# Mutating a helical minibinder against a hydrogenase maturation protease

The target was a hydrogenase maturation protease from a Rhodospirillaceae bacterium, possibly a single domain of it. All structures and outcomes below are model predictions, and none was checked by experiment.

Target sequence: MTVLFLGVGNLQRADDGAGPALAERLAADQSFAKKGIEVQPHSGEGASLMPLWEGADRVVIVDAMKSGKPLGTICRFDAINDTLKPDVFRYSSHLFGLAEATELSRALGTLPKAMIIYGIEGEEFTFGAAMSAQVEAALAEVETAVRKEFADL

Starting design: NPLIEILEELAKKVAGKPEDKRESFKILLPMVYEVIEDYEENGMDPEEAAKIIRYLLKQMRKLAQ

Predicted complex (target, then binder):
């Protein structure tokens, strides 16, 4: 059984650091390793995402989004049952990112058995700037939700 | 270039496949060139680049079957 958490983003770019920051917190928690949950930060580049999740039983992803919602808004996407809109996660520096990789994996039949994506609405993405307080607060809520996604292990 | 020869051969085989396979191939092919560019221009780790290219080729071969 392969169970994976991916924290997608860039720690050096303020609100885009939310995913990697959570990955760092969860990687420090030995209960995840004891449950056999693999935890990684990831840039969000799609060609390297796809081989990482192919064949997995469960994948949970946290990524920043910029969709016009209020700062710190949390959205949960079931990537198996929903089509991801490319423009929601397109703020990353990658032309072929998370949404594109998800939809290509769907077309190829290489999606994991279960895949949940948590999006956190960001506003500040400047290199070297601090993460917004609203995103930090949202990250604490997302951490609780992520732990619940793995509660049955 | 052996990689280019492999890609050209796969493209010929995929040309005779259903539209969904042809469309997926059209997305995969440029990703190979982007990984090569990242390796050559941006200092991507050679083992990581090779792993991704092998994965992309695997998917492209499946489409051509």
């Amino acid at each position: 059984m392969t169970v994976l958490f991916l924290g997608v983003g860039n720690l050096q770019r303020a609100d885009d650091g939310a995913g990697p920051a959570l990955a760092e917190r969860l990687a420090a928690d030995q209960s995840f390793a004891k449950k056999g949950i693999e935890v990684q930060p990831h840039s969000g580049e799609g060609a390297s995402l796809m081989p990482l999740w192919e064949g997995a039983d469960r994948v949970v992803i946290v990524d920043a989004m910029k969709s016009g919602k209020p700062l710190g808004t949390i959205c949960r996407f079931d990537a198996i049952n929903d089509t991801l809109k490319p423009d929601v996660f397109r703020y990353s520096s990658h032309l072929f990112g998370l949404a594109e990789a998800t939809e290509l994996s769907r077309a190829l039949g290489t999606l994991p058995k279960a895949m949940i994506i948590y999006g956190i609405e960001g506003e500040e993405f400047t290199f070297g700037a601090a993460m917004s307080a609203q995103v930090e607060a949202a990250l604490a809520e997302v951490e609780t939700a992520v732990r619940k996604e793995f509660a049955d292990l | 270039n052996p990689l280019i020869e492999i890609l050209e051969e796969l493209a010929k085989k995929v040309a005779g496949k259903p539209e969904d396979k042809r469309e997926s191939f059209k997305i995969l092919l440029p990703m190979v060139y982007e990984v090569i560019e990242d390796y050559e221009e941006n200092g991507m780790d050679p083992e990581e680049a090779a792993k991704i290219i092998r994965y992309l080729l695997k998917q492209m071969r499946k489409l051509a079957q």

The 65-residue binder met the target with its second and third helices. From helix 2, Ile27, Leu28 and Met31 covered a nonpolar patch formed by the target's Ala47, Phe96, Leu104 and Leu108. From helix 3, Ile52, Tyr55, Gln59 and Leu63 ran from the target's Ala47 and Ser48 across to its Leu108, with Tyr55 and Gln59 both hydrogen bonding to target Glu54.

Each mutant was built from, and compared with, the best design so far, called the template. All mutations were in the binder.

## Lys26→Arg and Glu47→Lys

Neither Lys26 in helix 2 nor Glu47 in helix 3 made lasting contact with the target. The modelled interface was essentially unchanged, and the template was kept. The new side chains also stayed clear of the target, which probably explains why even a charge reversal mattered so little.

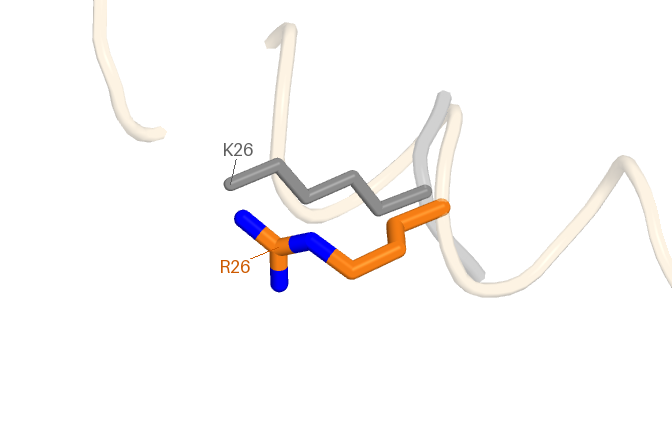
Lys26→Arg, with the old side chain in gray and the new in orange; target residues, blue in the close-ups, are too distant to appear here. Each close-up shows one of several predicted models, with close polar atoms joined by dashes; only those that persist from model to model count as bonds in the text.

## Val35→Trp and Leu63→Ala

Val35 grazed target Ala47, while Leu63 rested on target Leu108. The pair was predicted to destabilize the complex severely, leaving no reliable binding pose. Tryptophan may have been too bulky for the space beside Ala47, and alanine too short to cover Leu108.

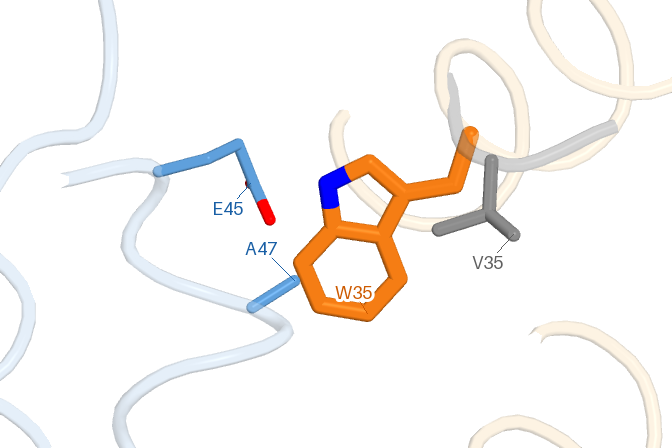
Val35→Trp, overlaid on the template's pose, near target Glu45 and Ala47.

## Leu28→Met and Leu63→Arg

Both leucines touched target Leu108, and Leu28 also reached target Leu104. This mutant was expected to be a much weaker binder and could not be placed with confidence. Arginine would bring a charge to a greasy surface, while flexible methionine may have fitted less snugly than leucine.

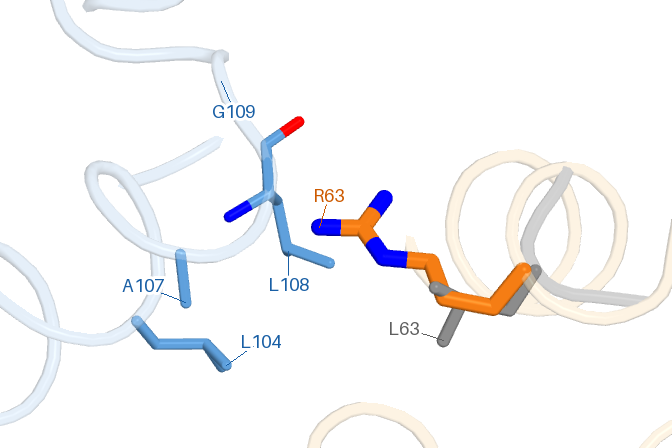
Leu63→Arg, overlaid on the template's pose, beside target Leu104, Ala107 and Leu108.

## Met31→Lys and Gln59→Lys

Met31 lay against target Ala47 and Phe96. Gln59 hydrogen bonded to target Glu54 and leaned on target Leu108. With two lysines, the modelled interface deteriorated sharply, and no dependable pose emerged. Lys59 could in principle pair with Glu54, so the cost of burying a charge at position 31 seemed the likelier cause, though the two were not separated.

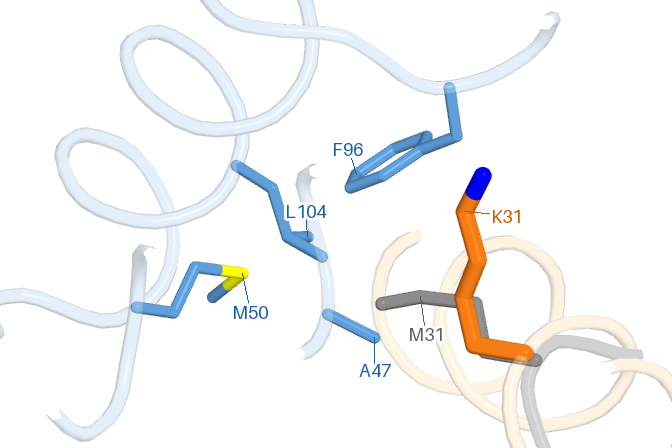
Met31→Lys, overlaid on the template's pose, among target Ala47, Met50, Phe96 and Leu104.

## Ile52→Val and Leu63→Phe

Ile52 sat on target Ala47 and Ser48, and Leu63 on target Leu108. A large destabilization of the complex was predicted, with the binder's placement uncertain. Valine removed only one carbon, whereas phenylalanine put a rigid ring in place of a branched chain. The ring looked the more disruptive change, but that was an inference.

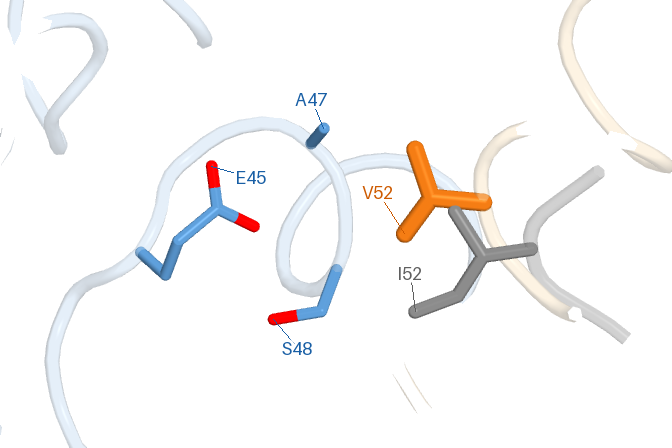
Ile52→Val with target Glu45, Ala47 and Ser48.

## Leu28→Phe and Tyr55→Trp

Leu28 contacted target Leu104 and Leu108. Tyr55 lay across target Met50, Pro51 and Glu54, hydrogen bonding to the glutamate. Much weaker binding was expected of this mutant, which lacked a credible pose. Enlarging two interface residues at once may have kept the helices from seating.

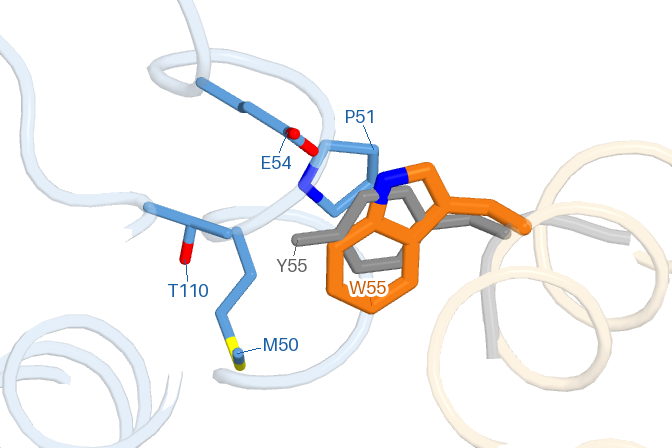
Tyr55→Trp, overlaid on the template's pose, by target Met50, Pro51, Glu54 and Thr110.

## Ser24→Phe and Ile27→Val

Ser24 only brushed target Leu104, Ala107 and Leu108, while Ile27 pressed against target Phe96 and Leu104. The modelled interface deteriorated badly, and no trustworthy arrangement was found. There may have been too little room for a ring at position 24, or too little reach in a valine at 27.

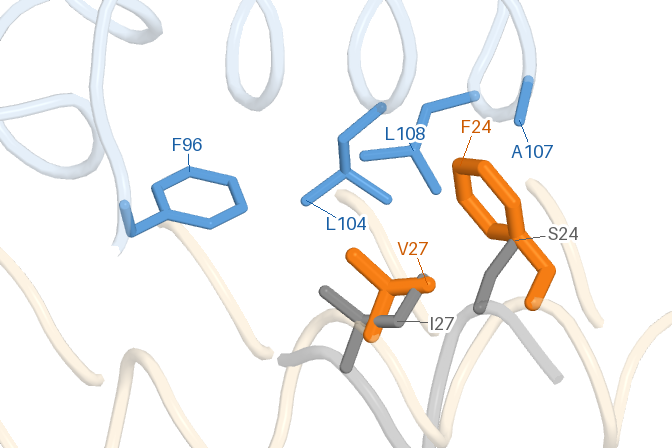
Ser24→Phe and Ile27→Val, overlaid on the template's pose, facing target Phe96, Leu104, Ala107 and Leu108.

## Ser24→Thr and Tyr55→Glu

Ser24 lay at the edge of the target's leucine patch, and Tyr55 supplied both packing and a hydrogen bond to target Glu54. Together these mutations were predicted to destabilize the complex greatly, and the pose became unreliable. Glutamate gave up the aromatic surface and would face a like charge on Glu54, a plausible cause, although threonine may have contributed.

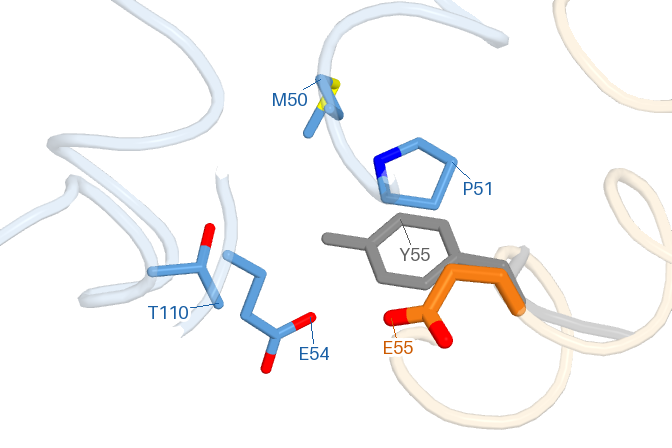
Tyr55→Glu, overlaid on the template's pose, near target Met50, Pro51 and Glu54.

## Pro30→Ala and Ile52→Val

Pro30, within helix 2, had no persistent target contact, and Ile52 touched target Ala47 and Ser48. The modelled interface improved greatly, and this mutant became the template.

Ala30 now met target Phe96, and Val52 kept both of isoleucine's partners. Elsewhere, Met31 gained contact with target Met50, and Leu56 with target Ala47. Proline lacks the backbone NH needed for helical hydrogen bonding, so alanine may have let helix 2 settle against the target. The smaller valine may also have allowed a closer approach, and neither mutation could be credited alone.

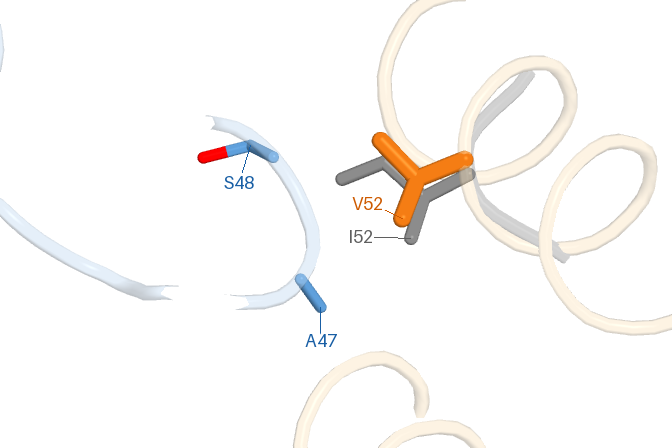
Ile52→Val beside target Ala47 and Ser48.

## Met31→Val and Asp38→Asn

In the new template, Met31 reached target Gly46, Ala47, Met50, Phe96 and Leu104, while Asp38 lightly touched target Glu45. The mutant was expected to be a far weaker binder.

Val31 retained only Phe96, and Asn38 had no lasting partner. The binder shifted, bringing its Ile4, Val14 and Asn42 against target Leu95, Leu104 and Glu45, respectively. Meanwhile, Ile27 lost target Phe96 and Leu56 lost target Ala47. Valine was probably too short to fill the space that methionine had occupied.

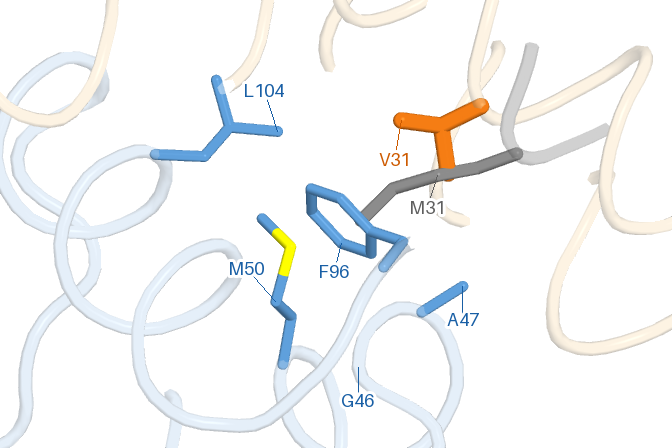
Met31→Val among target Gly46, Ala47, Met50, Phe96 and Leu104.

## Ile27→Phe and Leu28→Met

These neighbours shared target Leu104, with Ile27 also on target Phe96 and Leu28 on target Leu108. The prediction was a strongly destabilized complex without a well-defined pose. Both replacements were hydrophobic, which suggested that this patch was sensitive to shape as well as greasiness.

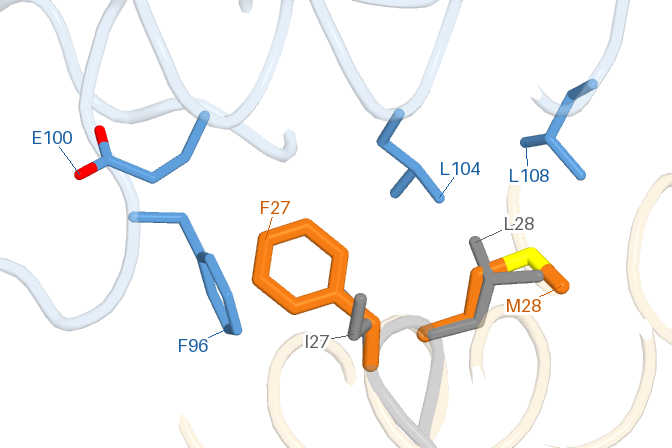
Ile27→Phe and Leu28→Met, overlaid on the template's pose, with target Phe96, Glu100, Leu104 and Leu108.

## Ile27→Met and Gln59→His

Ile27 bridged target Phe96 and Leu104, while Gln59 hydrogen bonded to target Glu54 and touched target Leu108. This mutant was expected to be a stronger binder, and it replaced the template.

Met27 and His59 kept the same partners, including the hydrogen bond, so the contacts did not explain the gain. Unbranched methionine may have adapted better to the patch, or histidine's ring may have presented its donor more firmly to Glu54.

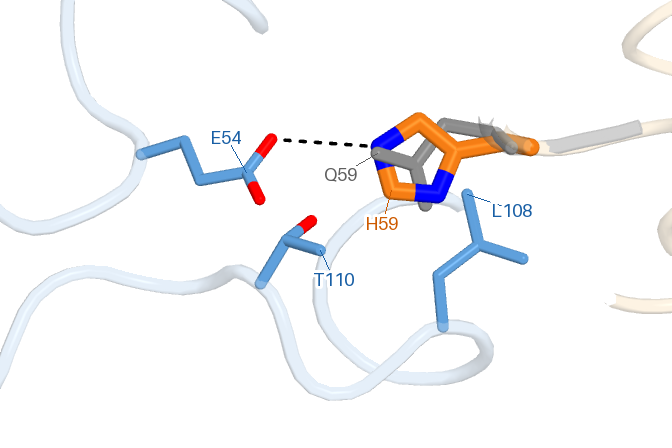
Gln59→His with target Glu54, Leu108 and Thr110.

## Lys13→Arg and Gly16→Ser

Lys13 and Gly16 belonged to helix 1, and neither engaged the target. The predicted stability of the complex hardly moved, so the template stayed. Both replacements remained out of contact. The binder's Glu34 stopped packing against target Leu95, with no evident cost.

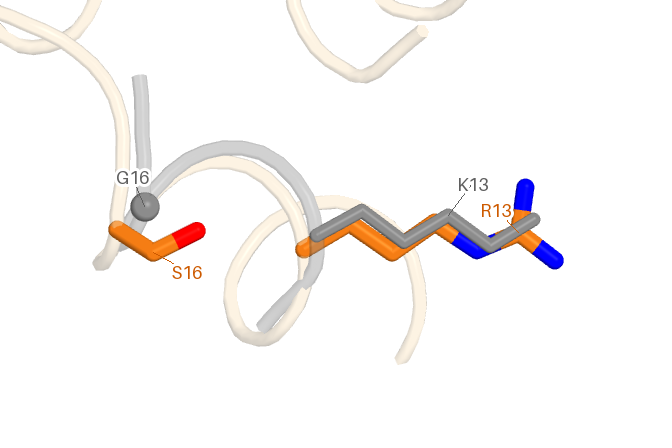
Lys13→Arg and Gly16→Ser, with no target residue near enough to draw.

## Glu34→Tyr and Asp38→Leu

Glu34 lay against target Leu95 and hydrogen bonded to its backbone, despite sitting near the like charge of target Glu45. Asp38 just reached that same glutamate. The modelled interface deteriorated drastically, and the binder had no convincing placement. Any relief of charge repulsion may have been outweighed by losing the backbone hydrogen bond or by adding bulk at this polar edge.

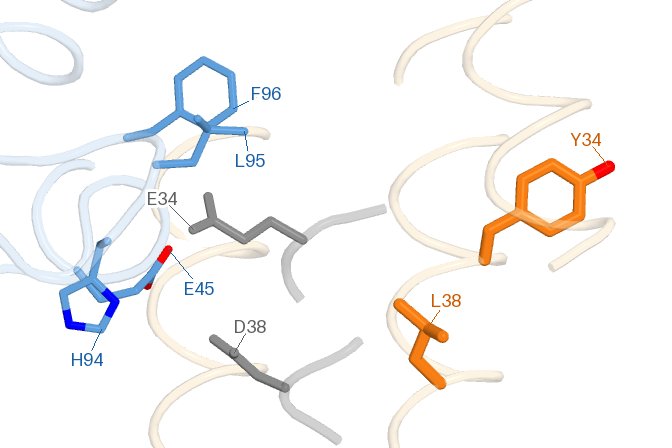
Glu34→Tyr and Asp38→Leu, overlaid on the template's pose, near target Glu45, His94, Leu95 and Phe96.

## Leu28→Val and Tyr55→Trp

Leu28 covered target Leu104 and Leu108, and Tyr55 spanned target Met50, Pro51 and Glu54. The combination was predicted to destabilize the complex substantially.

Trp55 kept tyrosine's contacts, including a hydrogen bond to Glu54, and added target Thr110. The binder's Lys58 also formed a salt bridge with Glu54. However, Val28 only skimmed the two target leucines, and Leu56 left target Ala47. The additions apparently could not compensate for looser hydrophobic packing, to which either mutation may have contributed.

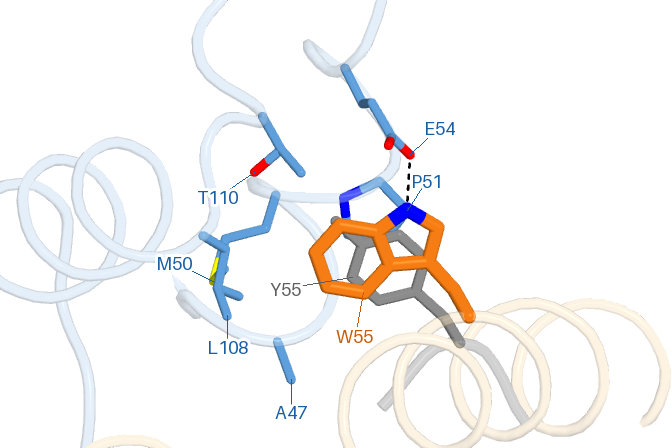
Tyr55→Trp with target Met50, Pro51, Glu54 and Thr110.

## Ala30→Val and Leu63→Phe

Ala30 touched target Phe96, and Leu63 touched target Leu108. A much weaker binder was expected from this pair, and the template was retained. Val30 and Phe63 kept those same partners, leaving the drop unexplained by contacts. Valine is a poorer helix former than alanine, and Phe63 had now appeared in two unfavorable mutants, so either could have been responsible.

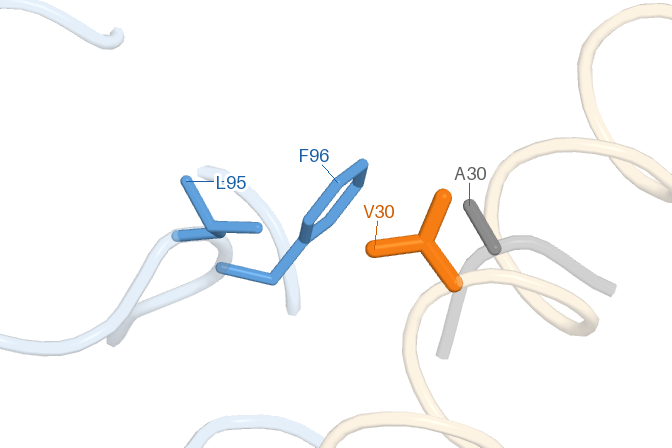
Ala30→Val beside target Leu95 and Phe96.

## The best design and what the target wants

The best design carried Ile27→Met, Pro30→Ala, Ile52→Val and Gln59→His. It had a confidently modelled interface and was expected to be a far stronger binder than the starting design.

Final sequence: NPLIEILEELAKKVAGKPEDKRESFKMLLAMVYEVIEDYEENGMDPEEAAKVIRYLLKHMRKLAQ

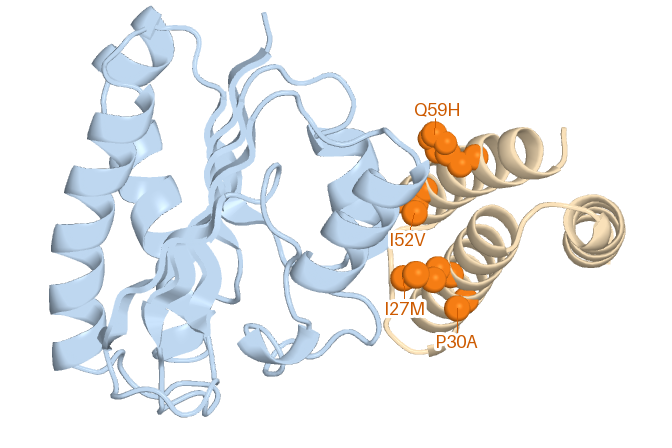
The final complex, with the target in pale blue, the binder in pale orange and the side chains that differ from the start as orange spheres.

Because mutations came in pairs, preferences at single positions remained inferences. The predictions favored aliphatic side chains over the target's Phe96, Leu104 and Leu108: methionine at binder position 27, leucine at 28 and 63, and a long methionine at 31 that also reached target Ala47 and Met50. Every mutant that altered 28, 31 or 63 fared much worse in the models.

Small residues suited the closer approaches, with Ala30 against target Phe96 and Val52, supported by Leu56, at target Ala47. Hydrogen bonds bordered this core, from the binder's Tyr55 and His59 to target Glu54, and from its Glu34 to the backbone of target Leu95.

The predictions argued against charges on the nonpolar patch, an acid facing target Glu54, shorter side chains at 28 or 31, extra aromatic bulk at the interface, and probably proline at 30. The mutations tried away from the interface made little difference.